The surface this nanobody covered on its target, a DUF1330 domain-containing protein from Rhodobacterales, combined helices, strands and nearby loops, with many nonpolar side chains and a few charged ones. The structures were computed rather than measured, as was every verdict on whether a replacement strengthened, weakened or maintained binding.

Target sequence: MKKETKMSVLVFALTTPNPNDIEALNIYIGTTKPLLEEVGAEIIQGFEISQTIVGEALPDVVTIVRYPDRAAVDRVFESTEYHALRSIRERAFLKYQIGLVLEQPSQTELNSQPPA

Starting nanobody: DVQLVESGGGLVQAGGSLRLSCAASGFTFSVAYMYWGRQAPGKGREWVSFITNKGGSTAYASSVKGRFTISRDNAKNTLYLQMNNLKPEDTALYYCAKLSMRTIFDLSFSWGQGTQVTVSS

Co-folded model of the target and the binder:
């Protein structure tokens, strides 16, 4: 479990749940949480947004997930299980945005060059 | 610990009114999404009404729309349900609930013990 010094990938979810459809919310969570676990993704932190100070209204909830690599992200978001959720997701959330954080190599990786 | 204590139930004639209260403690009430739910004898639990943390948006089950009004007083940490034109089918144990949304994956509810509403014909 001590090999995650390489380029993990952060994913941000910006969501406003639909409080009128708790069933859809539970189905979404029950399907997606095991998918994250299967690929070794870890929920790092969440925030409830209390107020938008500047700009368009922000979604209510921010969730930060660390994936071990980009392939793990793709395994979740390209999975049959995730694609089958489209109608549930549209019921479950009033706002739903998922983004990748720009990957940056570590200083060690920047100094490492493959042999010629 | 989250504590939700409902009051204001009782026996009322059809066509009558009741106002339910839910006293909340153990959390920051003003940031919580709040619900009323009910459970009639021999039935599963159903949601009744919802209100956003700031009170700007509300929703109602179709069976109570136009008769029930949810509201909140964030200064008093209290959730309310005004119930008008009550019908025998409104007879149920009514309870308030707090939604927790710490992450997209950690939706949970904390429930009160409930207050009984009985509507006689």
């Amino acid at each position: 479990m001590k090999k995650e010094t390489k380029m993990s990938v952060l994913v941000f979810a910006l969501t406003t749940p639909n409080p009128n459809d708790i069933e859809a919310l539970n189905i979404y969570i029950g399907t997606t949480k095991p998918l994250l676990e299967e690929v070794g993704a870890e929920i790092i932190q969440g925030f409830e947004i209390s107020q938008t100070i500047v700009g368009e209204a922000l979604p209510d909830v921010v969730t930060i997930v660390r994936y071990p690599d980009r392939a793990a992200v793709d395994r979740v978001f390209e999975s049959t299980e995730y694609h089958a959720l489209r109608s549930i997701r549209e019921r479950a959330f009033l706002k739903y945005q998922i983004g990748l954080v720009l990957e940056q190599p570590s200083q060690t990786e920047l100094n490492s060059q493959p042999p010629a | 610990d989250v504590q939700l204590v409902e009051s204001g139930g009782g026996l009322v004639q059809a066509g009558g009114s009741l106002r339910l209260s839910c006293a909340a403690s153990g959390f920051t009430f003003s940031v919580a999404y709040m619900y009323w739910g009910r459970q009639a004898p021999g039935k599963g639990r159903e949601w009744v009404s919802f209100i956003t943390n700031k009170g700007g948006s509300t929703a109602y089950a179709s069976s109570v729309k136009g008769r029930f009004t949810i509201s909140r007083d964030n200064a008093k940490n209290t959730l309310y349900l005004q119930m008008n034109n009550l019908k025998p089918e409104d007879t149920a144990l009514y309870y308030c609930a707090k939604l927790s949304m710490r992450t997209i994956f950690d939706l949970s509810f904390s429930w009160g013990q409930g207050t009984q509403v009985t509507v006689s014909s």

Numbering is sequential along each chain, with no antibody scheme applied. Each mutant was built on and compared with the baseline, meaning the best design so far.

## Mutant 1: I104Y

Ile104, in the binder's CDR3, lay against target Thr15, Tyr28, Thr63 and Phe93, and its backbone hydrogen-bonded to Thr63. Replacing it with tyrosine gave a mutant that underperformed in silico. No reliable binding geometry emerged, but a rigid, hydroxyl-tipped ring may have fitted this pocket poorly.

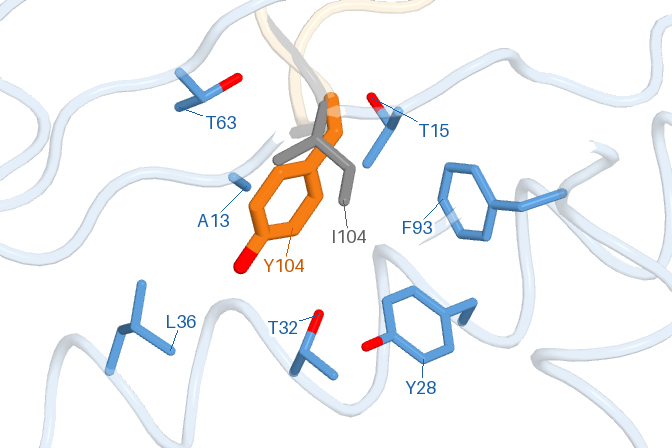
I104Y, with the old side chain gray, the new one orange, and target residues including Thr15, Tyr28 and Phe93 blue. Dashes in these pictures mark polar contacts in a single prediction; the text follows the consensus of the predictions, so the two can differ.

## Mutant 2: Y33K

Lysine replaced CDR1's Tyr33, which had rested on target Pro19 and hydrogen-bonded to target Asp60. The mutant underperformed the baseline computationally and could not be placed with confidence. Lysine can pair with aspartate, but it probably could not substitute for a ring lying against proline.

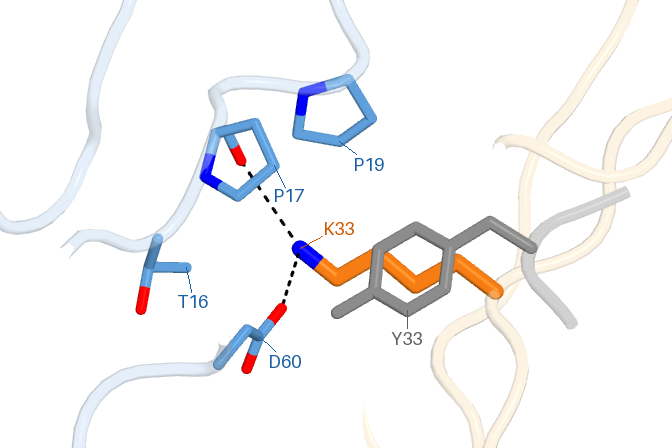
Y33K beside target Thr16, Pro17, Pro19 and Asp60.

## Mutant 3: I104P

Binder Ile104, with its pocket contacts and backbone hydrogen bond to target Thr63, became proline. In silico, this underperformed by a wide margin. The pose was uncertain, although proline's missing amide hydrogen and restricted backbone could plausibly have disrupted that bond and the loop's shape.

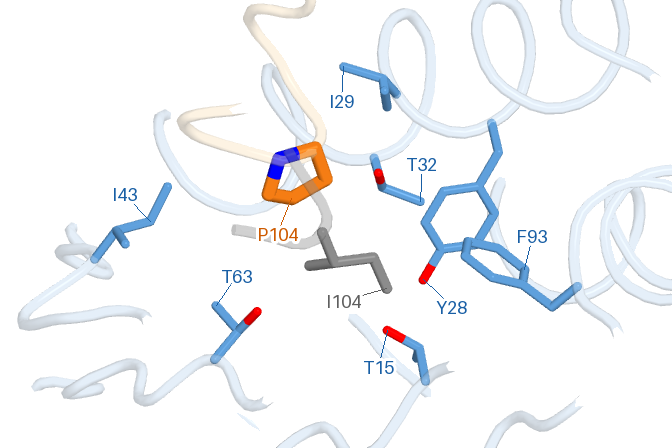
I104P laid onto the earlier design's pose, near target Thr15, Tyr28, Thr63 and Phe93.

## Mutant 4: G55D

Gly55 in CDR2 had no consistent contact with the target. With aspartate there, the mutant outperformed the start in silico and became the baseline. Asp55 made no lasting contact either, so the contacts left this gain unexplained.

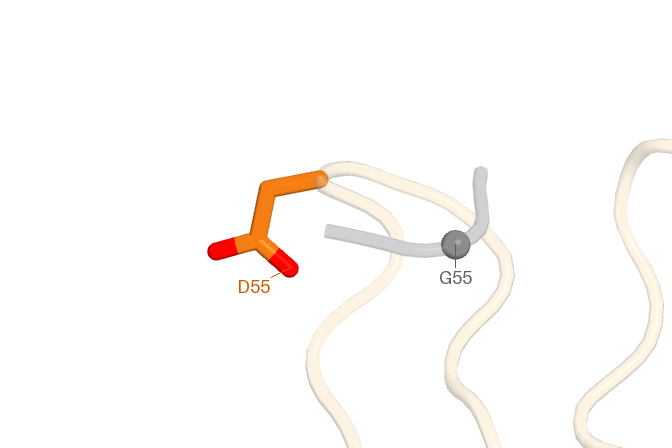
G55D, with the old binder laid onto the new pose and no target residue near enough to draw.

## Mutant 5: F105Y and L107P

These replacements altered CDR3's Phe105, which sat against target Lys33, Leu36, Ile43 and Thr63, and its Leu107, which touched target Leu25. The pair underperformed heavily in silico.

Tyr105 kept those partners except Lys33, Pro107 touched target Leu25 and Ile29, and binder Thr103 picked up target Ile43. A hydroxyl in greasy surroundings or a stiffened loop could have been responsible, but this mutant alone could not separate them.

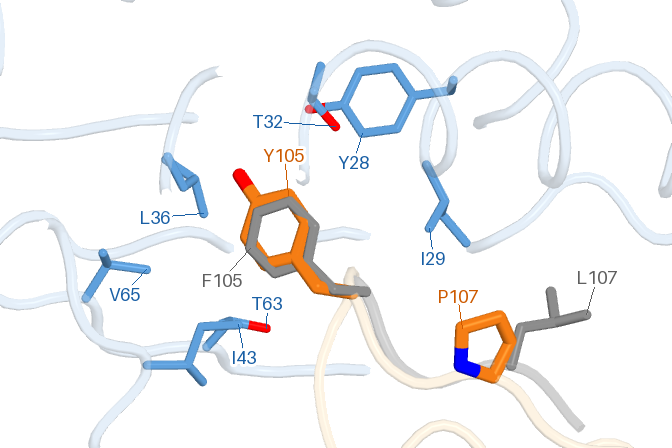
F105Y and L107P, with target residues including Ile29, Leu36, Ile43 and Thr63.

## Mutant 6: G56D

Aspartate replaced Gly56, another CDR2 glycine without a stable target partner. The computed result was about level with the baseline, and the replacement was not kept. Asp56 likewise did not engage the target.

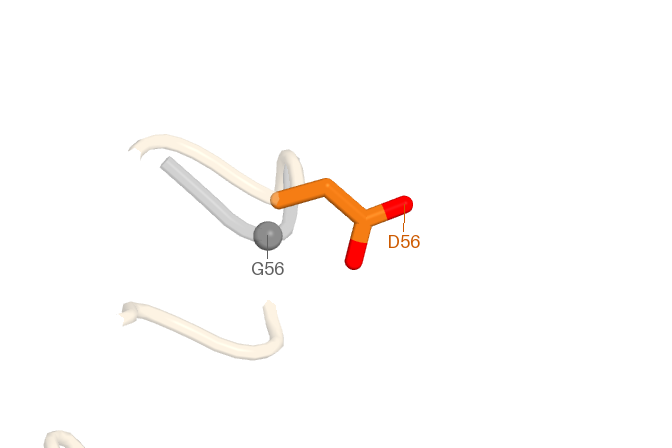
G56D, with no target residue close enough to show.

## Mutant 7: L107P

Here binder Leu107, which leaned on target Leu25, became proline on its own. The mutant underperformed in silico, even though Pro107 reached both Leu25 and Ile29 on the target. Constraining the loop may have cost more than the added contact returned. The larger loss in mutant 5 suggested that F105Y had done further harm, at least alongside proline.

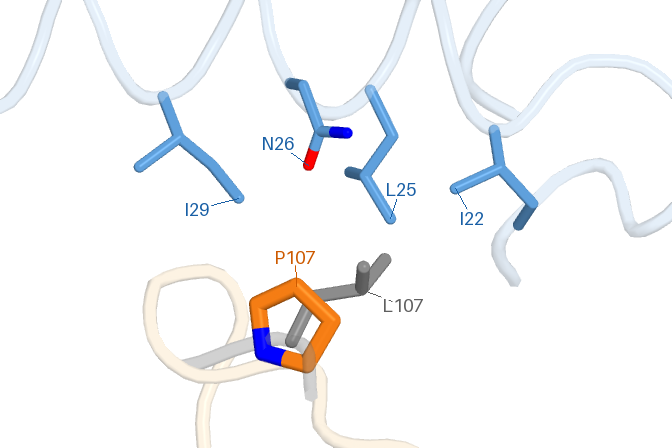
L107P near target Ile22, Leu25, Asn26 and Ile29.

## Mutant 8: Y33R

Arginine took the place of binder Tyr33, which touched target Pro19 and Asp60 and hydrogen-bonded to the latter. This mutant greatly underperformed in silico. It yielded no trustworthy pose; as with lysine, losing the aromatic ring was a plausible cause.

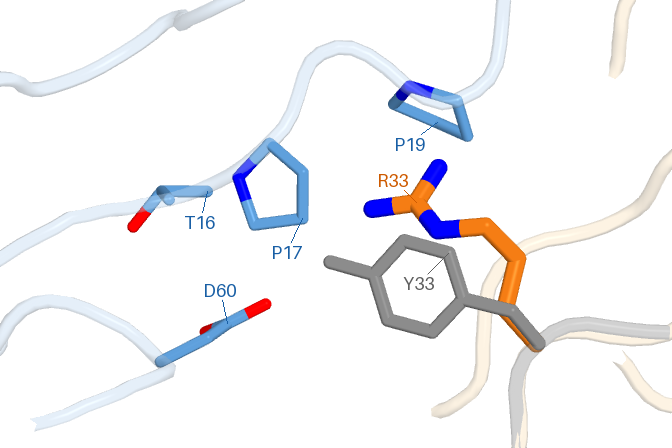
Y33R laid onto the earlier design's pose, beside target Thr16, Pro17, Pro19 and Asp60.

## Mutant 9: T103I

CDR3's Thr103, in contact with target Thr63, was changed to isoleucine. In silico, the result underperformed severely. With no dependable pose, the reason remained a guess: both residues are beta-branched, so the added bulk or lost hydroxyl may have mattered.

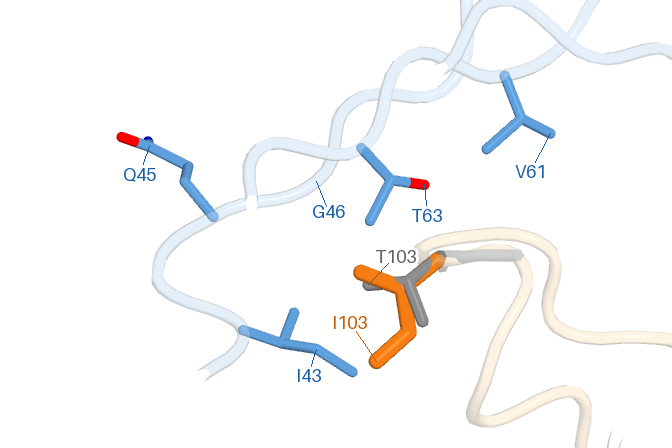
T103I with target Ile43, Gln45, Gly46, Val61 and Thr63.

## Mutant 10: I104M

Methionine replaced binder Ile104 among target Thr15, Tyr28, Thr63 and Phe93. The mutant outperformed the baseline in silico, and I104M was carried forward with G55D.

Met104 retained the same neighbors and the backbone hydrogen bond, so its flexible, unbranched chain may simply have fitted better. Elsewhere, binder Lys54 gained contact with target Asp60 and a hydrogen bond to the backbone of target Ile49. Binder Thr103 met target Ile43, while binder Leu107 left target Leu25.

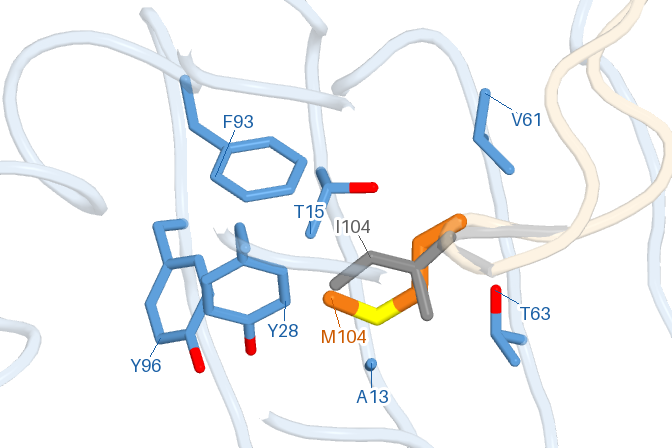
I104M among target residues including Thr15, Tyr28, Thr63, Phe93 and Tyr96.

## Mutant 11: Y33R

Y33R was repeated on the new baseline, where binder Tyr33 still lay on target Pro19 and hydrogen-bonded to Asp60. Again it underperformed drastically in silico.

Arg33 formed salt bridges with target Glu48 and Asp60, but the Pro19 contact vanished, as did binder Tyr35's hydrogen bond to that proline's backbone. Charge pairing apparently could not compensate for losing hold of Pro19.

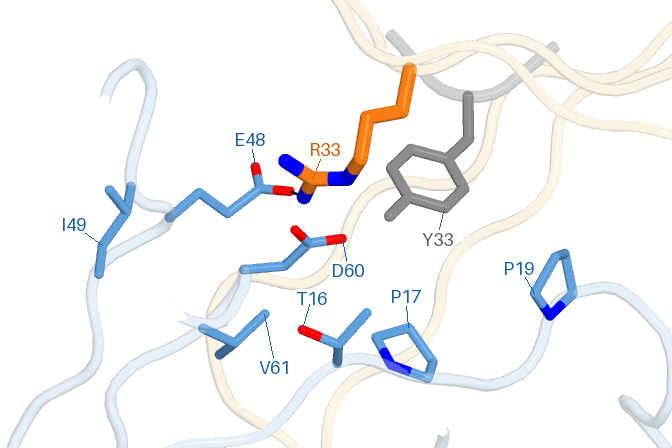
Y33R with target residues including Pro19, Glu48 and Asp60.

## Mutant 12: F50W and F109L

Before these replacements, CDR2's Phe50 touched target Pro19 and Asn20, and CDR3's Phe109 touched target Ile22. The double mutant underperformed computationally. Trp50 kept both partners and added a hydrogen bond to Asn20, whereas Leu109 had no persistent contact. Uncovering Ile22 may have outweighed the new bond, though neither replacement was tested alone.

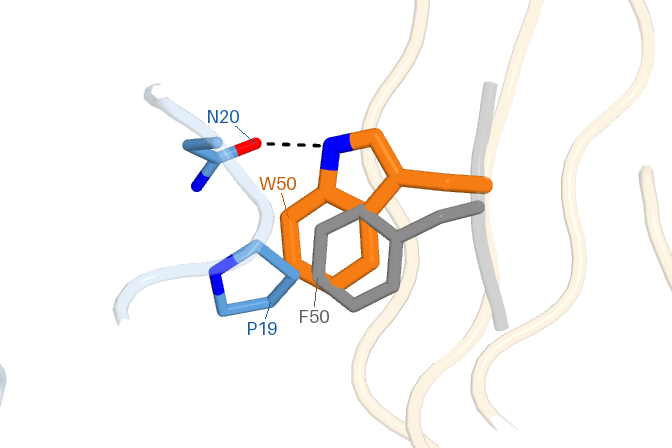
F50W beside target Pro19 and Asn20.

## Mutant 13: M104S

Binder Met104, nestled among target Thr15, Tyr28, Thr63 and Phe93, was shortened to serine. The baseline outperformed this mutant in silico.

Ser104 preserved the backbone bond and added hydrogen bonds to both threonines, but these probably could not repay the lost nonpolar packing. Binder Met101 and Phe105 gained target Leu25 and Thr32, respectively, and binder Lys54 stopped packing against target Asp60.

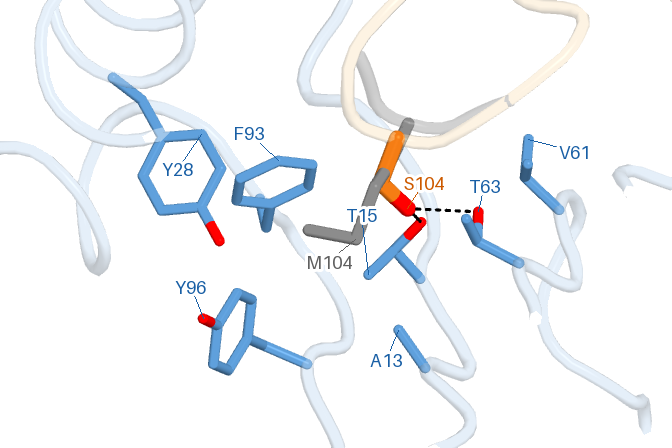
M104S with target residues including Thr15, Tyr28, Thr63 and Phe93.

## Mutant 14: Y33M and F105W

Two binder aromatics changed together: Tyr33, the partner of target Pro19 and Asp60, and Phe105, which contacted target Lys33, Leu36, Ile43 and Thr63. The combination underperformed by a large margin in silico.

Met33 kept Pro19 but lost the Asp60 hydrogen bond. Trp105 added target Ile29 and Val65 and a hydrogen bond to Thr32, while binder Met101's backbone bonded to target Glu48. Losing the tyrosine, crowding by tryptophan, or both could have outweighed these additions.

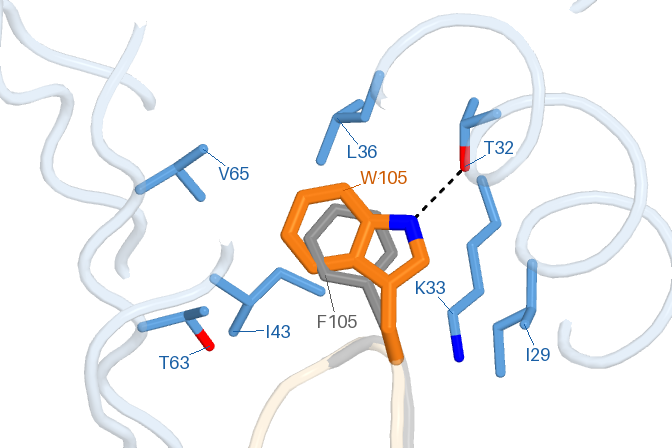
F105W among target residues including Ile29, Thr32, Leu36 and Val65.

## Mutant 15: L99M

CDR3's Leu99, which lacked a regular target contact, became methionine. This mutant outperformed in silico and took over as the baseline.

Met99 only grazed target Pro17 and Ile22. Binder Leu107 regained target Leu25, and binder Lys54 lost its packing against target Asp60. The loop may have settled better, but the contacts offered no firm explanation.

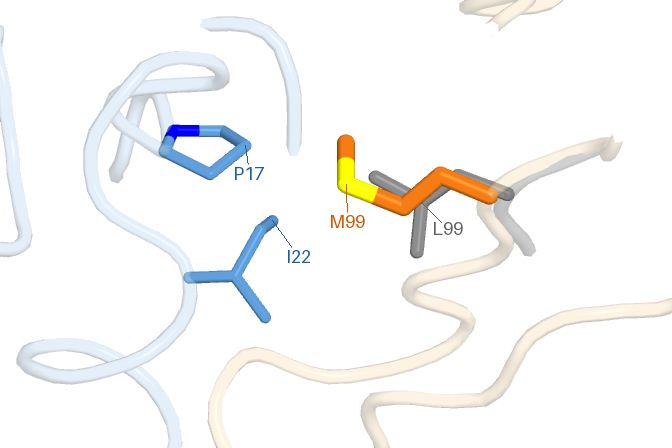
L99M near target Pro17 and Ile22.

## Mutant 16: T52S and K54N

Both replacements fell in CDR2, where Thr52 brushed target Pro19, and Lys54 made a salt bridge with target Asp60 and a hydrogen bond to the backbone of target Ile49. Together they outperformed the baseline in silico and were kept.

Neither new residue held a contact with the target, but the binder's framework Trp47 now met target Ile22, and its Met99 rested on target Pro19. The benefit may therefore have been indirect, and it could not be assigned to either replacement.

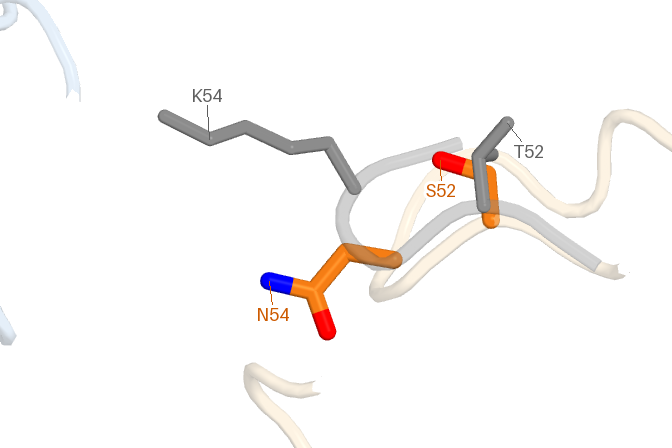
T52S and K54N, with the old binder laid onto the new pose and no target residue within drawing range.

## The overall best design

The best design carried T52S, K54N, G55D, L99M and I104M. It far outperformed the start in silico, with a confidently predicted interface.

Its sequence: DVQLVESGGGLVQAGGSLRLSCAASGFTFSVAYMYWGRQAPGKGREWVSFISNNDGSTAYASSVKGRFTISRDNAKNTLYLQMNNLKPEDTALYYCAKMSMRTMFDLSFSWGQGTQVTVSS

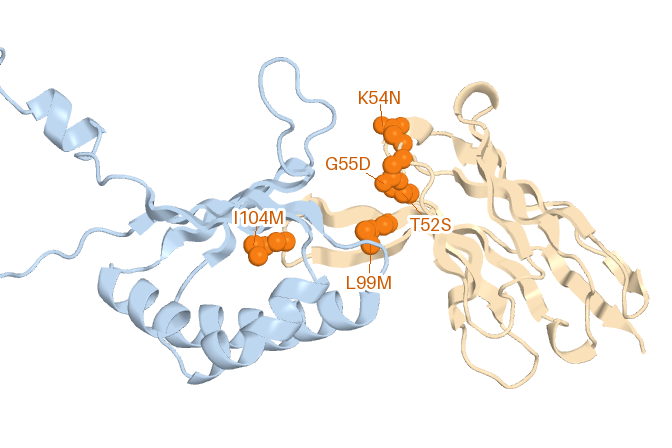
The final complex, with the target pale blue, the binder pale orange, and side chains that differ from the start as orange spheres.

The predictions favored an interface carried largely by CDR3. Binder position 104 did best with flexible, nonpolar methionine, lying against target Thr15, Tyr28, Phe93 and Tyr96 with its backbone bonded to Thr63. Around it, they favored a small threonine at 103, phenylalanine at 105 against target Leu36 and Ile43, and leucine at 107 against target Leu25.

A second cluster, binder Tyr33, Tyr35, Trp47, Phe50, Met99 and Phe109, covered target Pro19 and Ile22. Tyrosine suited binder position 33, offering both a ring for Pro19 and a hydroxyl for target Asp60. The retained polar CDR2 residues made no steady contacts of their own.

The predictions argued against proline at binder positions 104 and 107, positive charge at 33, isoleucine at 103, and tyrosine or serine at 104. They also favored preserving nonpolar packing over trading it for new hydrogen bonds or salt bridges.